# Antibody substitutions at the trigger factor interface

The target was the FKBP-type PPIase domain of trigger factor from Leifsonia xyli subsp. xyli.

Target sequence: GDFAQIDLVAEIGGEEVDTAANISYEIGSGELIEGIDEALDTLTAGETTTFEAPLMGGDHEGENAQITVTLNAVKERELP

Starting antibody Fv, numbered sequentially along each chain: VH: QVQLVQSGAEVKKPGASVKVSCKASGYTLTLYLIHWVRQAPGQGLEWMGRIVRDPSNTKYAPRLQDRVTMTRDTSTSTVYMELSSLRSEDTAVYYCARESYFTPENYWGQGTTVTVSS VL: DVVMTQSPLSLPVTLGQPASISCKSSQSLLKSDGDNSLHWFQQRPGQSPRRLIYKGSNRMSGVPDRFSGSGSGTDFTLKISRVEAEDVGVYYCMQDFTFPITFGQGTRLEIK

Computed backbone of the complex, before any changes:
Amino acid sequence: GDFAQIDLVAEIGGEEVDTAANISYEIGSGELIEGIDEALDTLTAGETTTFEAPLMGGDHEGENAQITVTLNAVKERELP
Amino acid sequence: QVQLVQSGAEVKKPGASVKVSCKASGYTLTLYLIHWVRQAPGQGLEWMGRIVRDPSNTKYAPRLQDRVTMTRDTSTSTVYMELSSLRSEDTAVYYCARESYFTPENYWGQGTTVTVSS
Amino acid sequence: DVVMTQSPLSLPVTLGQPASISCKSSQSLLKSDGDNSLHWFQQRPGQSPRRLIYKGSNRMSGVPDRFSGSGSGTDFTLKISRVEAEDVGVYYCMQDFTFPITFGQGTRLEIK
């Protein structure tokens, strides 16, 4: 239910194919690449980890990539 | 939510060119994989092409490949679609759409109306 | 080019009743990994298209569960179990199995 502020980098063969910076992801939502929730469970704010996952789109869809995720912050869900 | 912002509406004469821009709102997205899709009034969707990080791998729809060019300006993080030798049948709404490697989501721009009339 | 044929092209539906849209491709869209390169889009009046279903049967986040996709190979179906007023719009199937990417003609869903 909480939101993670994260950076992502995808690499194939050591070459960067995509990045996303400072995006907001609802933990457990299933809206991002396979393996992201497990990776985030290992992190506190400021930490980075790497995992492998198949890319979800583009000209490399289905190819395994090395995904580097940095957890910048965790924010509680805000309700009015 | 993430949105793509496109340049404003254009009115052109036959034989002219048009260049439509597409830029992410905010600073959090790369525009490495961008599709352009157009929709003539009252008609369906027509894919025009796709630019990727390496512009040498750009793909164009065969019907349009002689007239369309897609480019990226890395200094402004902006993607462009230019269509030359305009004809009345090129009148359409032109959309950019970002494909993500991290999610099955597509992010679409608001559309740019291009009207070609004599 | 892969031709995508939708039927019906016009679909008037009574509120609360089911709707079904067919999409047929001129060649198989089934990849060797078992995924179909077939996707469904919705375009509400005056709006940009949005993806509803990817790879034949997977709902995008935020898409109500009354939408479902099925089929494989050359024959695909989008179903809405109970049509609501906000479902009015045009629905497109799209293939990205091979270039050029192609869309079906669209199915206009209206409330009668």
């Amino acid at each position: 239910g909480d939101f993670a502020q994260i950076d992502l980098v995808a690499e194939i063969g050591g070459e960067e194919v995509d990045t996303a910076a400072n995006i907001s992801y609802e933990i457990g939502s299933g809206e991002l690449i396979e393996g992201i929730d497990e990776a985030l469970d290992t992190l506190t704010a400021g930490e980075t980890t790497t995992f492998e996952a198949p890319l979800m789109g583009g000209d490399h869809e289905g190819e395994n990539a090395q995904i580097t995720v940095t957890l910048n912050a965790v924010k509680e869900r805000e309700l009015p | 939510q993430v949105q793509l912002v496109q340049s404003g509406a254009e009115v052109k004469k036959p034989g002219a060119s048009v260049k439509v821009s597409c830029k992410a709102s905010g600073y959090t997205l790369t525009l490495y994989l961008i599709h352009w899709v157009r929709q003539a009034p009252g008609q369906g969707l027509e894919w025009m092409g796709r630019i990727v990080r390496d512009p040498s791998n750009t793909k164009y729809a065969p019907r349009l490949q002689d007239r369309v060019t897609m480019t990226r300006d890395t200094s402004t993080s902006t993607v462009y679609m230019e269509l030359s030798s305009l004809r009345s049948e090129d009148t359409a709404v032109y959309y950019c759409a970002r494909e993500s490697y991290f999610t099955p989501e597509n992010y679409w721009g608001q559309g740019t109306t291009v009207t070609v009339s004599s | 080019d892969v031709v995508m044929t939708q039927s019906p092209l016009s679909l008037p539906v009574t509120l609360g009743q089911p709707a079904s849209i067919s999409c047929k491709s001129s060649q198989s869209l089934l990849k060797s990994d078992g995924d179909n390169s077939l996707h469904w889009f919705q375009q509400r009046p005056g709006q940009s298209p949005r993806r509803l279903i990817y790879k034949g049967s997977n709902r995008m986040s935020g898409v109500p569960d009354r939408f479902s996709g099925s089929g494989s190979g050359t024959d695909f179906t989008l179903k809405i179990s109970r049509v609501e007023a906000e479902d009015v719009g045009v629905y497109y199937c799209m293939q990205d199995f091979t270039f050029p990417i192609t869309f079906g003609q669209g199915t206009r869903l209206e409330i009668k």

All structures and binding effects described here were computed, and confirming them would take experiments.

## CDR-H3 and CDR-H1 along the target's strands

The first variant, heavy-chain F102V, scored below the starting design. Phenylalanine had rested against target L8, V9, A10, D18, T19 and A20 and made a backbone hydrogen bond with I33. Valine reached only target L8 and I33 and lost that bond, suggesting that it was too small to cover this surface. The starting design remained the baseline.

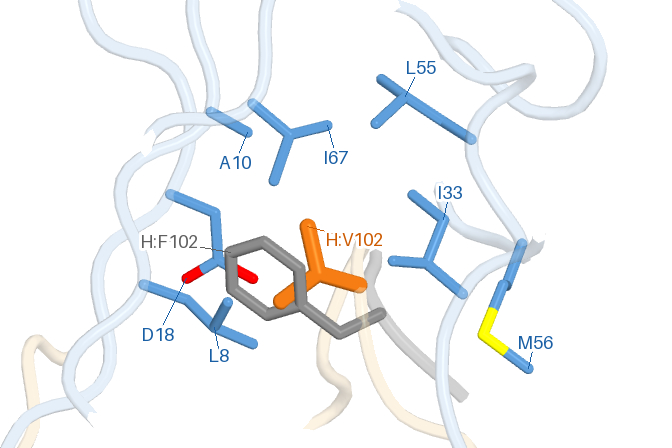
Heavy-chain F102V is shown near target L8, A10, D18 and I33, with the old side chain gray, the new one orange and target residues blue. In every panel, a dashed line is a polar contact in that particular model; the text follows the consensus of the predictions, so the two can differ.

Heavy-chain T28L scored level with the baseline and was not kept. The backbone hydrogen bond with target A21 faded to a glancing contact, while light-chain K31 gained a salt bridge with target E61. Such shifts may have offset each other.

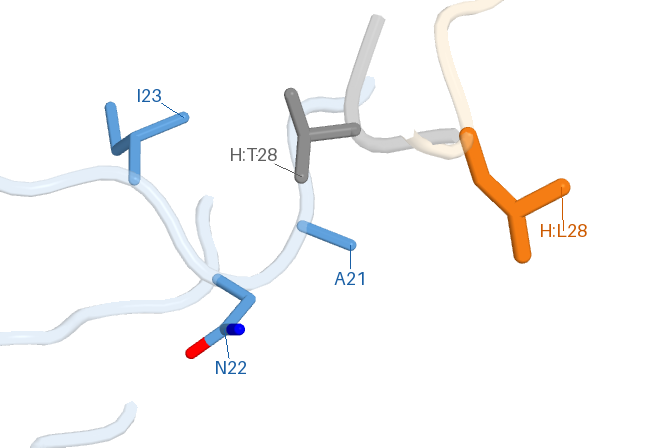
Heavy-chain T28L is shown beside target A21, N22 and I23.

Pairing heavy-chain T30V with Y32F made no appreciable difference, and neither was retained. Valine gave up threonine's hydrogen bonds to target D18 and the T19 backbone. Phenylalanine lost tyrosine's bond to target E16 but lay against D18 and T19. Removing both hydroxyls was therefore tolerated, although their separate effects were unresolved.

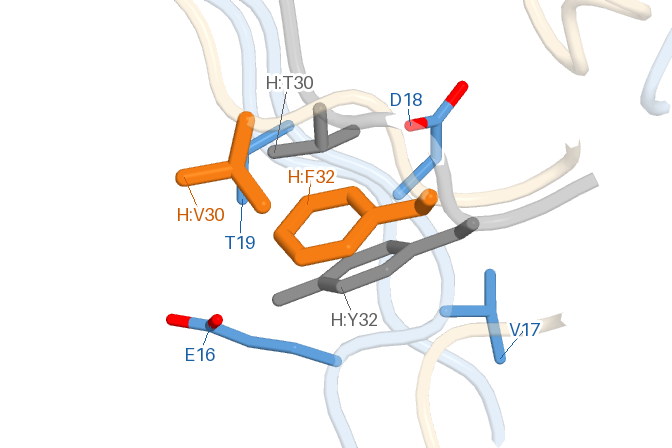
Heavy-chain T30V and Y32F are shown with target E16, V17, D18 and T19.

## Around the target's M56 to E61 loop

The calculation was indifferent to heavy-chain P104G, so proline stayed. Its ring had leaned on target M56, whereas glycine only grazed M56 and G57. Nearby heavy-chain Y101 gained contact with target G57 and G58 while leaving H60, a rearrangement that may have compensated for the missing ring.

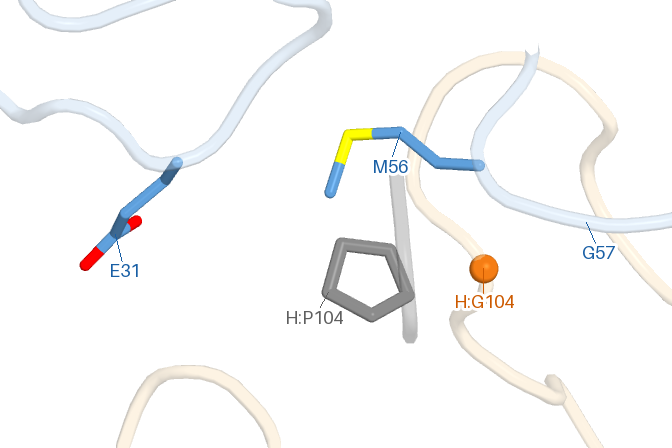
Heavy-chain P104G is shown near target E31, M56 and G57.

Heavy-chain E99D was disfavored by the calculation and dropped. Glutamate had reached target G57 and G58 and hydrogen-bonded to the G58 backbone, despite lying near the similarly charged E61. Aspartate, shorter by a methylene group, held no lasting contact with the target. Since the charge was unchanged, lost reach was the likelier cause.

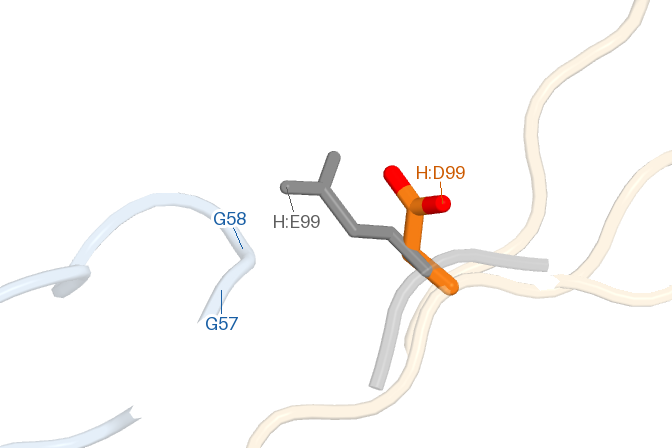
Heavy-chain E99D is shown with target G57 and G58.

Heavy-chain L33E, in CDR-H1, scored above the baseline. Leucine had touched only target G58; glutamate kept that contact, extended it to D59 and hydrogen-bonded to the D59 backbone. Heavy-chain R50 also gained a salt bridge with target D59, although heavy-chain E99, Y101 and T103 lost hydrogen bonds. A carboxylate can accept a bond from a backbone amide, which may explain how an acid suited this acidic loop. L33E was carried forward.

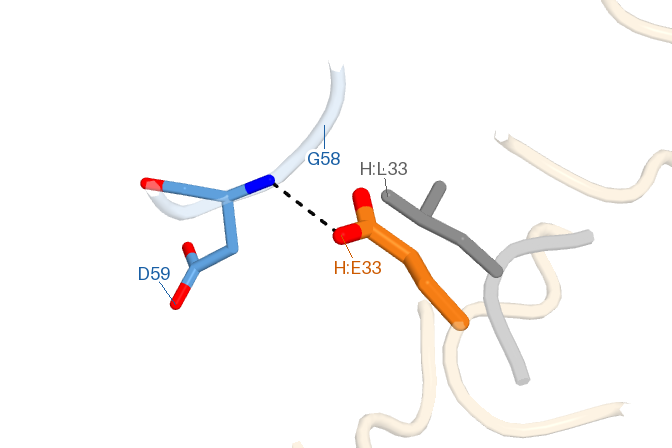
Heavy-chain L33E is shown beside target G58 and D59.

Light-chain K55R, in CDR-L2, scored about the same as this new baseline. Arginine preserved lysine's salt bridge with target E61 and added some packing against it. Either positive side chain appeared adequate, and lysine was retained.

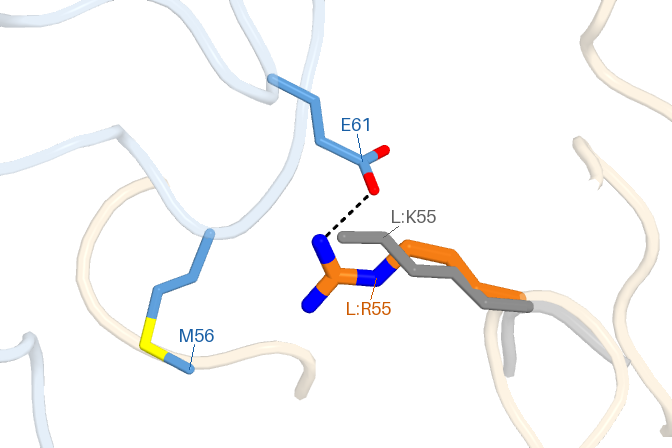
Light-chain K55R is shown with target M56 and E61.

## Around the target's E15 to A21 strand

The calculation disfavored heavy-chain S100H in CDR-H3. Serine had only skimmed target D18, G57 and G58, and histidine added no more than a faint contact with A20. Meanwhile, heavy-chain T30 lost its hydrogen bond to the target T19 backbone. The larger ring may have disturbed its surroundings without finding a partner, and it was not kept.

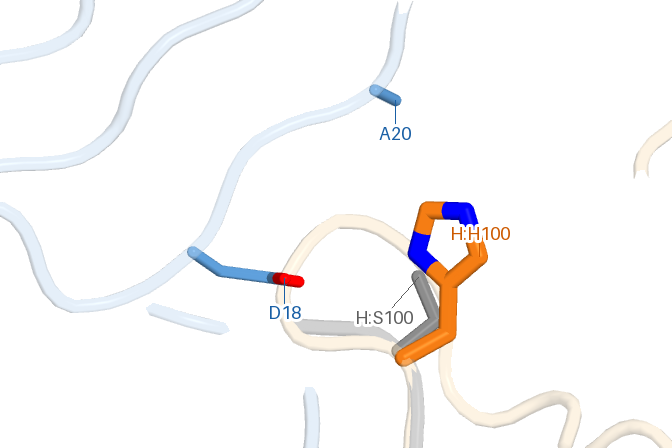
Heavy-chain S100H is shown near target D18 and A20.

Heavy-chain T30S scored far above the baseline. In the design carrying L33E, threonine had touched and hydrogen-bonded to target T19. Serine preserved those interactions and added a hydrogen bond to target D18 and a backbone-to-backbone bond with T19. Removing the branching methyl group while keeping the hydroxyl plausibly let CDR-H1 settle against the strand. T30S joined the baseline.

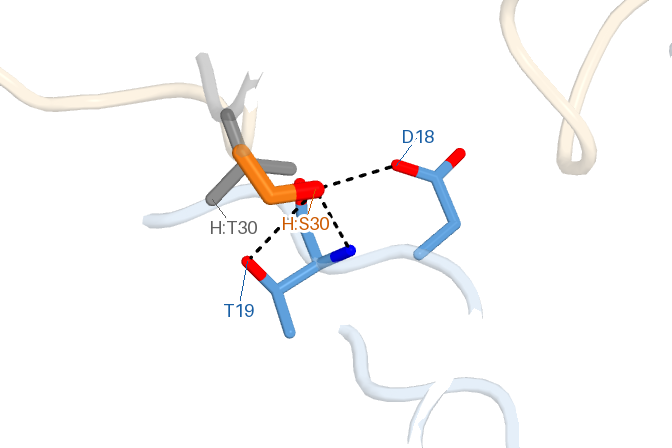
Heavy-chain T30S is shown with target D18 and T19.

With heavy-chain R53K in CDR-H2, the result was essentially unchanged. Lysine kept the hydrogen bond to the target E16 backbone and lay against that residue, but lacked arginine's salt bridge with E15. The exchange looked roughly even, and the baseline kept arginine.

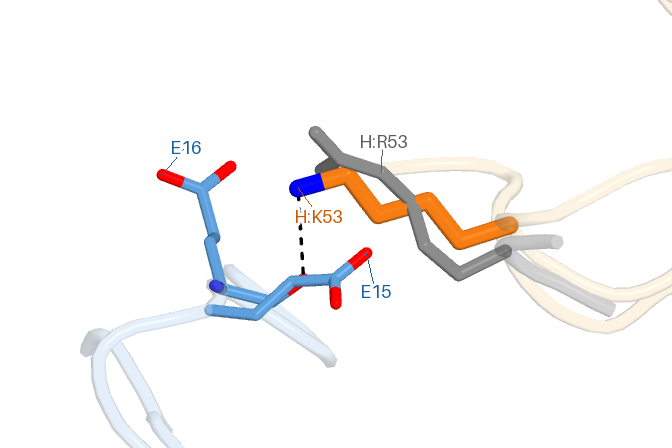
Heavy-chain R53K is shown beside target E15 and E16.

A variant combining heavy-chain R53K with T103S was favored by the calculation. Here lysine held both the salt bridge with target E15 and the bond to the E16 backbone, while also resting against E16. In CDR-H3, threonine's packing against target L32 gave way to serine's light contacts with E31, L32 and M56.

Because R53K alone had been neutral, T103S probably contributed, either independently or together with lysine. It was never tested alone, however, and its sparse contacts did not explain the gain. Both substitutions were carried forward.

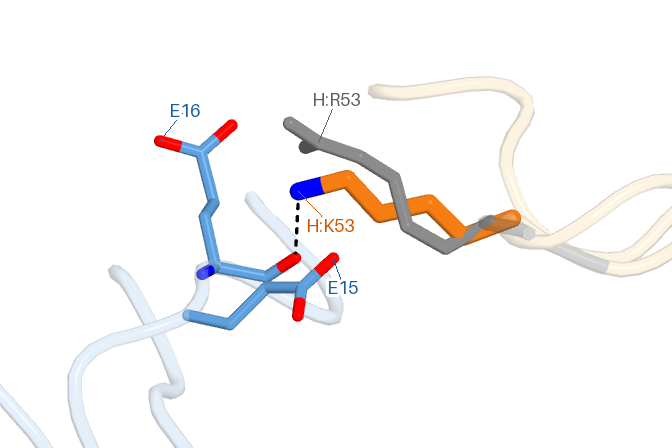
Heavy-chain R53K in the paired variant is shown with target E15 and E16.

Heavy-chain R98N, at the base of CDR-H3, scored below the updated baseline. Arginine had formed a salt bridge with target D18 and a hydrogen bond to the T19 backbone. Asparagine made no persistent contact, and heavy-chain L29 also came away from target A20. The position seemed to need arginine's length, its charge or both, and R98 stayed.

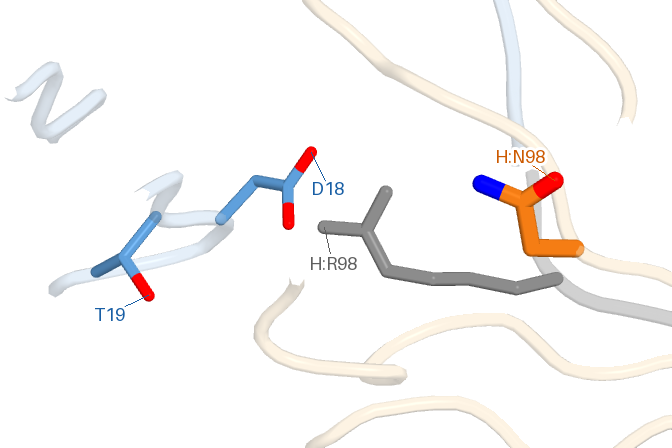
Heavy-chain R98N is shown near target D18 and T19.

## The CDR-H3 loop and neighboring CDR-H1

Heavy-chain F102Y was disfavored and set aside. Tyrosine made new hydrogen bonds to target A10 and D18, but lost phenylalanine's packing against V9, T19, A20 and I67. The salt bridge from heavy-chain K53 to target E15 also disappeared, as did the bond from heavy-chain R98 to target T19. Accommodating the hydroxyl probably shifted the ring, at a cost the added hydrogen bonds did not repay.

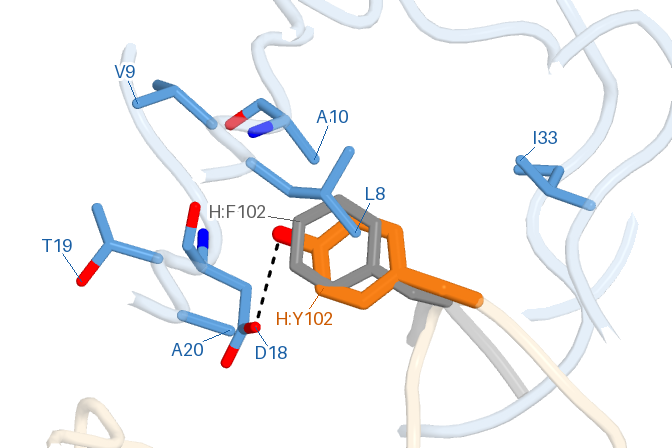
Heavy-chain F102Y is shown among target L8, V9, A10, D18, T19, A20 and I33.

Heavy-chain P104E was neither favored nor disfavored, and proline remained. Glutamate gave up the contact with target M56 and placed a negative charge near target E61. The contacts did not explain why this carried no clear penalty, but the result agreed with the earlier tolerance of glycine.

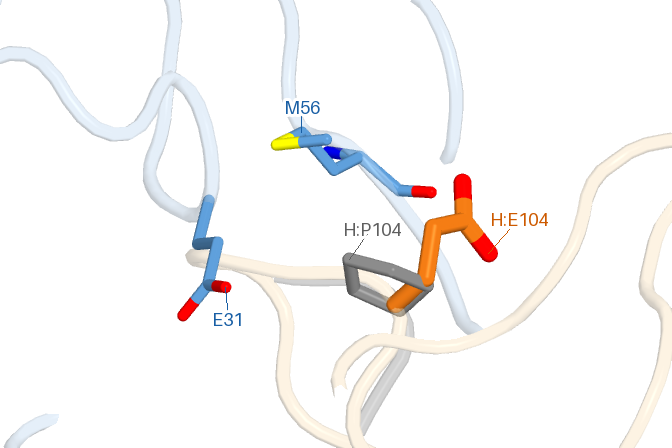
Heavy-chain P104E is shown with target E31 and M56.

Restoring threonine through heavy-chain S30T gave a variant that scored below the baseline. Threonine maintained serine's hydrogen bonds with target D18 and T19, and the only contact lost was between heavy-chain K53 and target E16. The local contacts thus offered little explanation. Still, serine had now outscored threonine in two backgrounds, and it was kept.

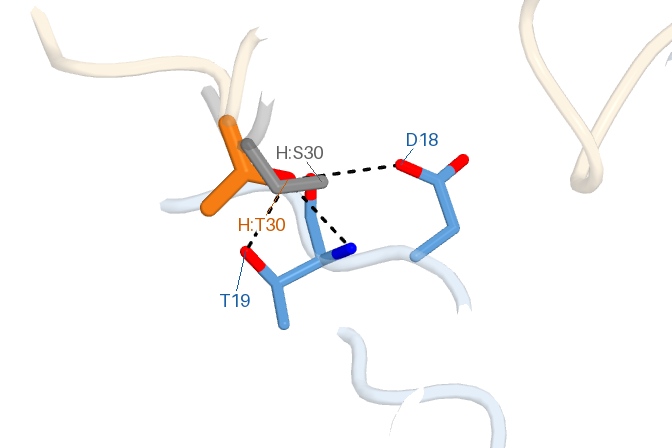
Heavy-chain S30T is shown beside target D18 and T19.

Together, heavy-chain Y27F and F102W scored far below the baseline. Y27 had merely brushed target A21, while F102 had fitted against the target's strands and I67. The variant yielded no reliable model of the complex, so its contacts could not be read. An oversized tryptophan would be consistent with the sensitivity of position 102, but neither substitution was isolated. Both were discarded.

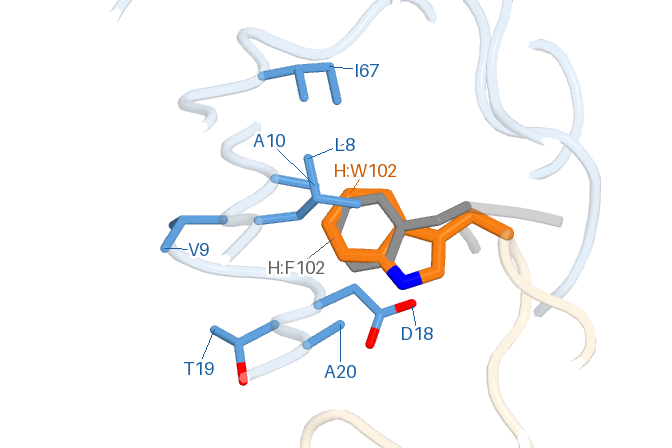
Heavy-chain F102W is shown with target L8, V9, A10, D18, T19, A20 and I67.

Heavy-chain S103D came out on a par with the baseline and was not adopted. Aspartate settled against target L32, where serine had only loosely approached E31, L32 and M56. As with threonine earlier, closer contact with target L32 brought no evident advantage.

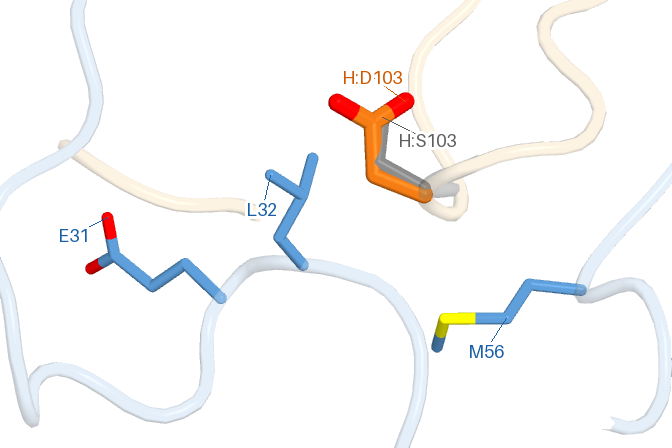
Heavy-chain S103D is shown near target E31, L32 and M56.

The calculation favored heavy-chain E99P. Glutamate had lost its hydrogen bond to target G58 when L33E entered, and in this baseline it only grazed target D18 and G58. Proline sat directly against G58. It may also have stiffened CDR-H3 and removed an unhelpful charge near an acidic surface, whereas the earlier aspartate had kept the charge and lost the contact. E99P was retained.

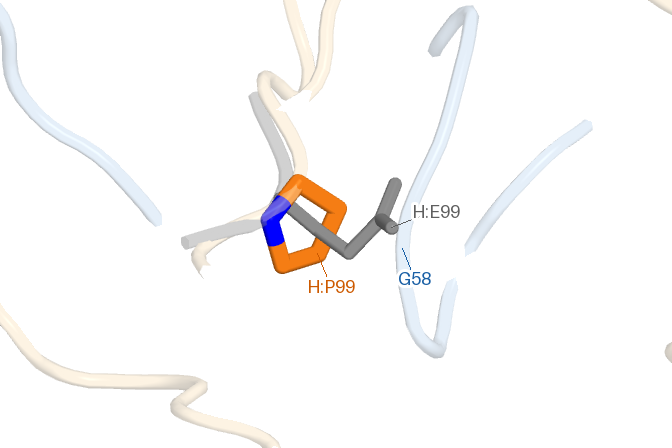
Heavy-chain E99P is shown beside target G58.

## The interface as a whole

The best design overall carried heavy-chain T30S, L33E, R53K, E99P and T103S, with the light chain unchanged. It scored far above the starting design, and its interface was predicted with confidence.

Final sequence: VH: QVQLVQSGAEVKKPGASVKVSCKASGYTLSLYEIHWVRQAPGQGLEWMGRIVKDPSNTKYAPRLQDRVTMTRDTSTSTVYMELSSLRSEDTAVYYCARPSYFSPENYWGQGTTVTVSS VL: DVVMTQSPLSLPVTLGQPASISCKSSQSLLKSDGDNSLHWFQQRPGQSPRRLIYKGSNRMSGVPDRFSGSGSGTDFTLKISRVEAEDVGVYYCMQDFTFPITFGQGTRLEIK

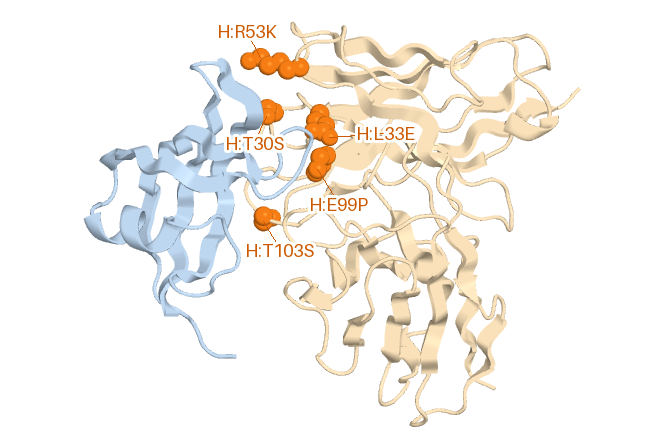
The whole final complex is shown with the target pale blue, the binder pale orange and the side chains that differ from the start as orange spheres.

At the center of the interface, the predictions favored phenylalanine at heavy-chain 102, covering target L8 to A10, D18 to A20 and I67. Beside it, heavy-chain Y101 spanned the strand and the M56 loop, although it was never varied. Along the acidic strand, the preferred heavy-chain residues were a small, unbranched serine at 30 and a long, positive arginine at 98, both engaging target D18 and T19. Either lysine or arginine at heavy-chain 53 could reach target E15 and E16.

At the target's G58 and D59, the predictions favored a backbone-binding glutamate at heavy-chain 33 and a compact, uncharged proline at 99. Positive partners flanked them, with heavy-chain R50 meeting target D59 and lysine or arginine at light-chain 55 meeting target E61. Heavy-chain 28 and 104 tolerated the replacements tried.

The heavy-chain choices to avoid, by these predictions, were valine or tyrosine at 102, and possibly tryptophan, along with threonine at 30, asparagine at 98, aspartate at 99 and histidine at 100. Extra contacts alone did not reliably improve predicted binding, which seemed to depend more on side chains whose size and charge suited each site.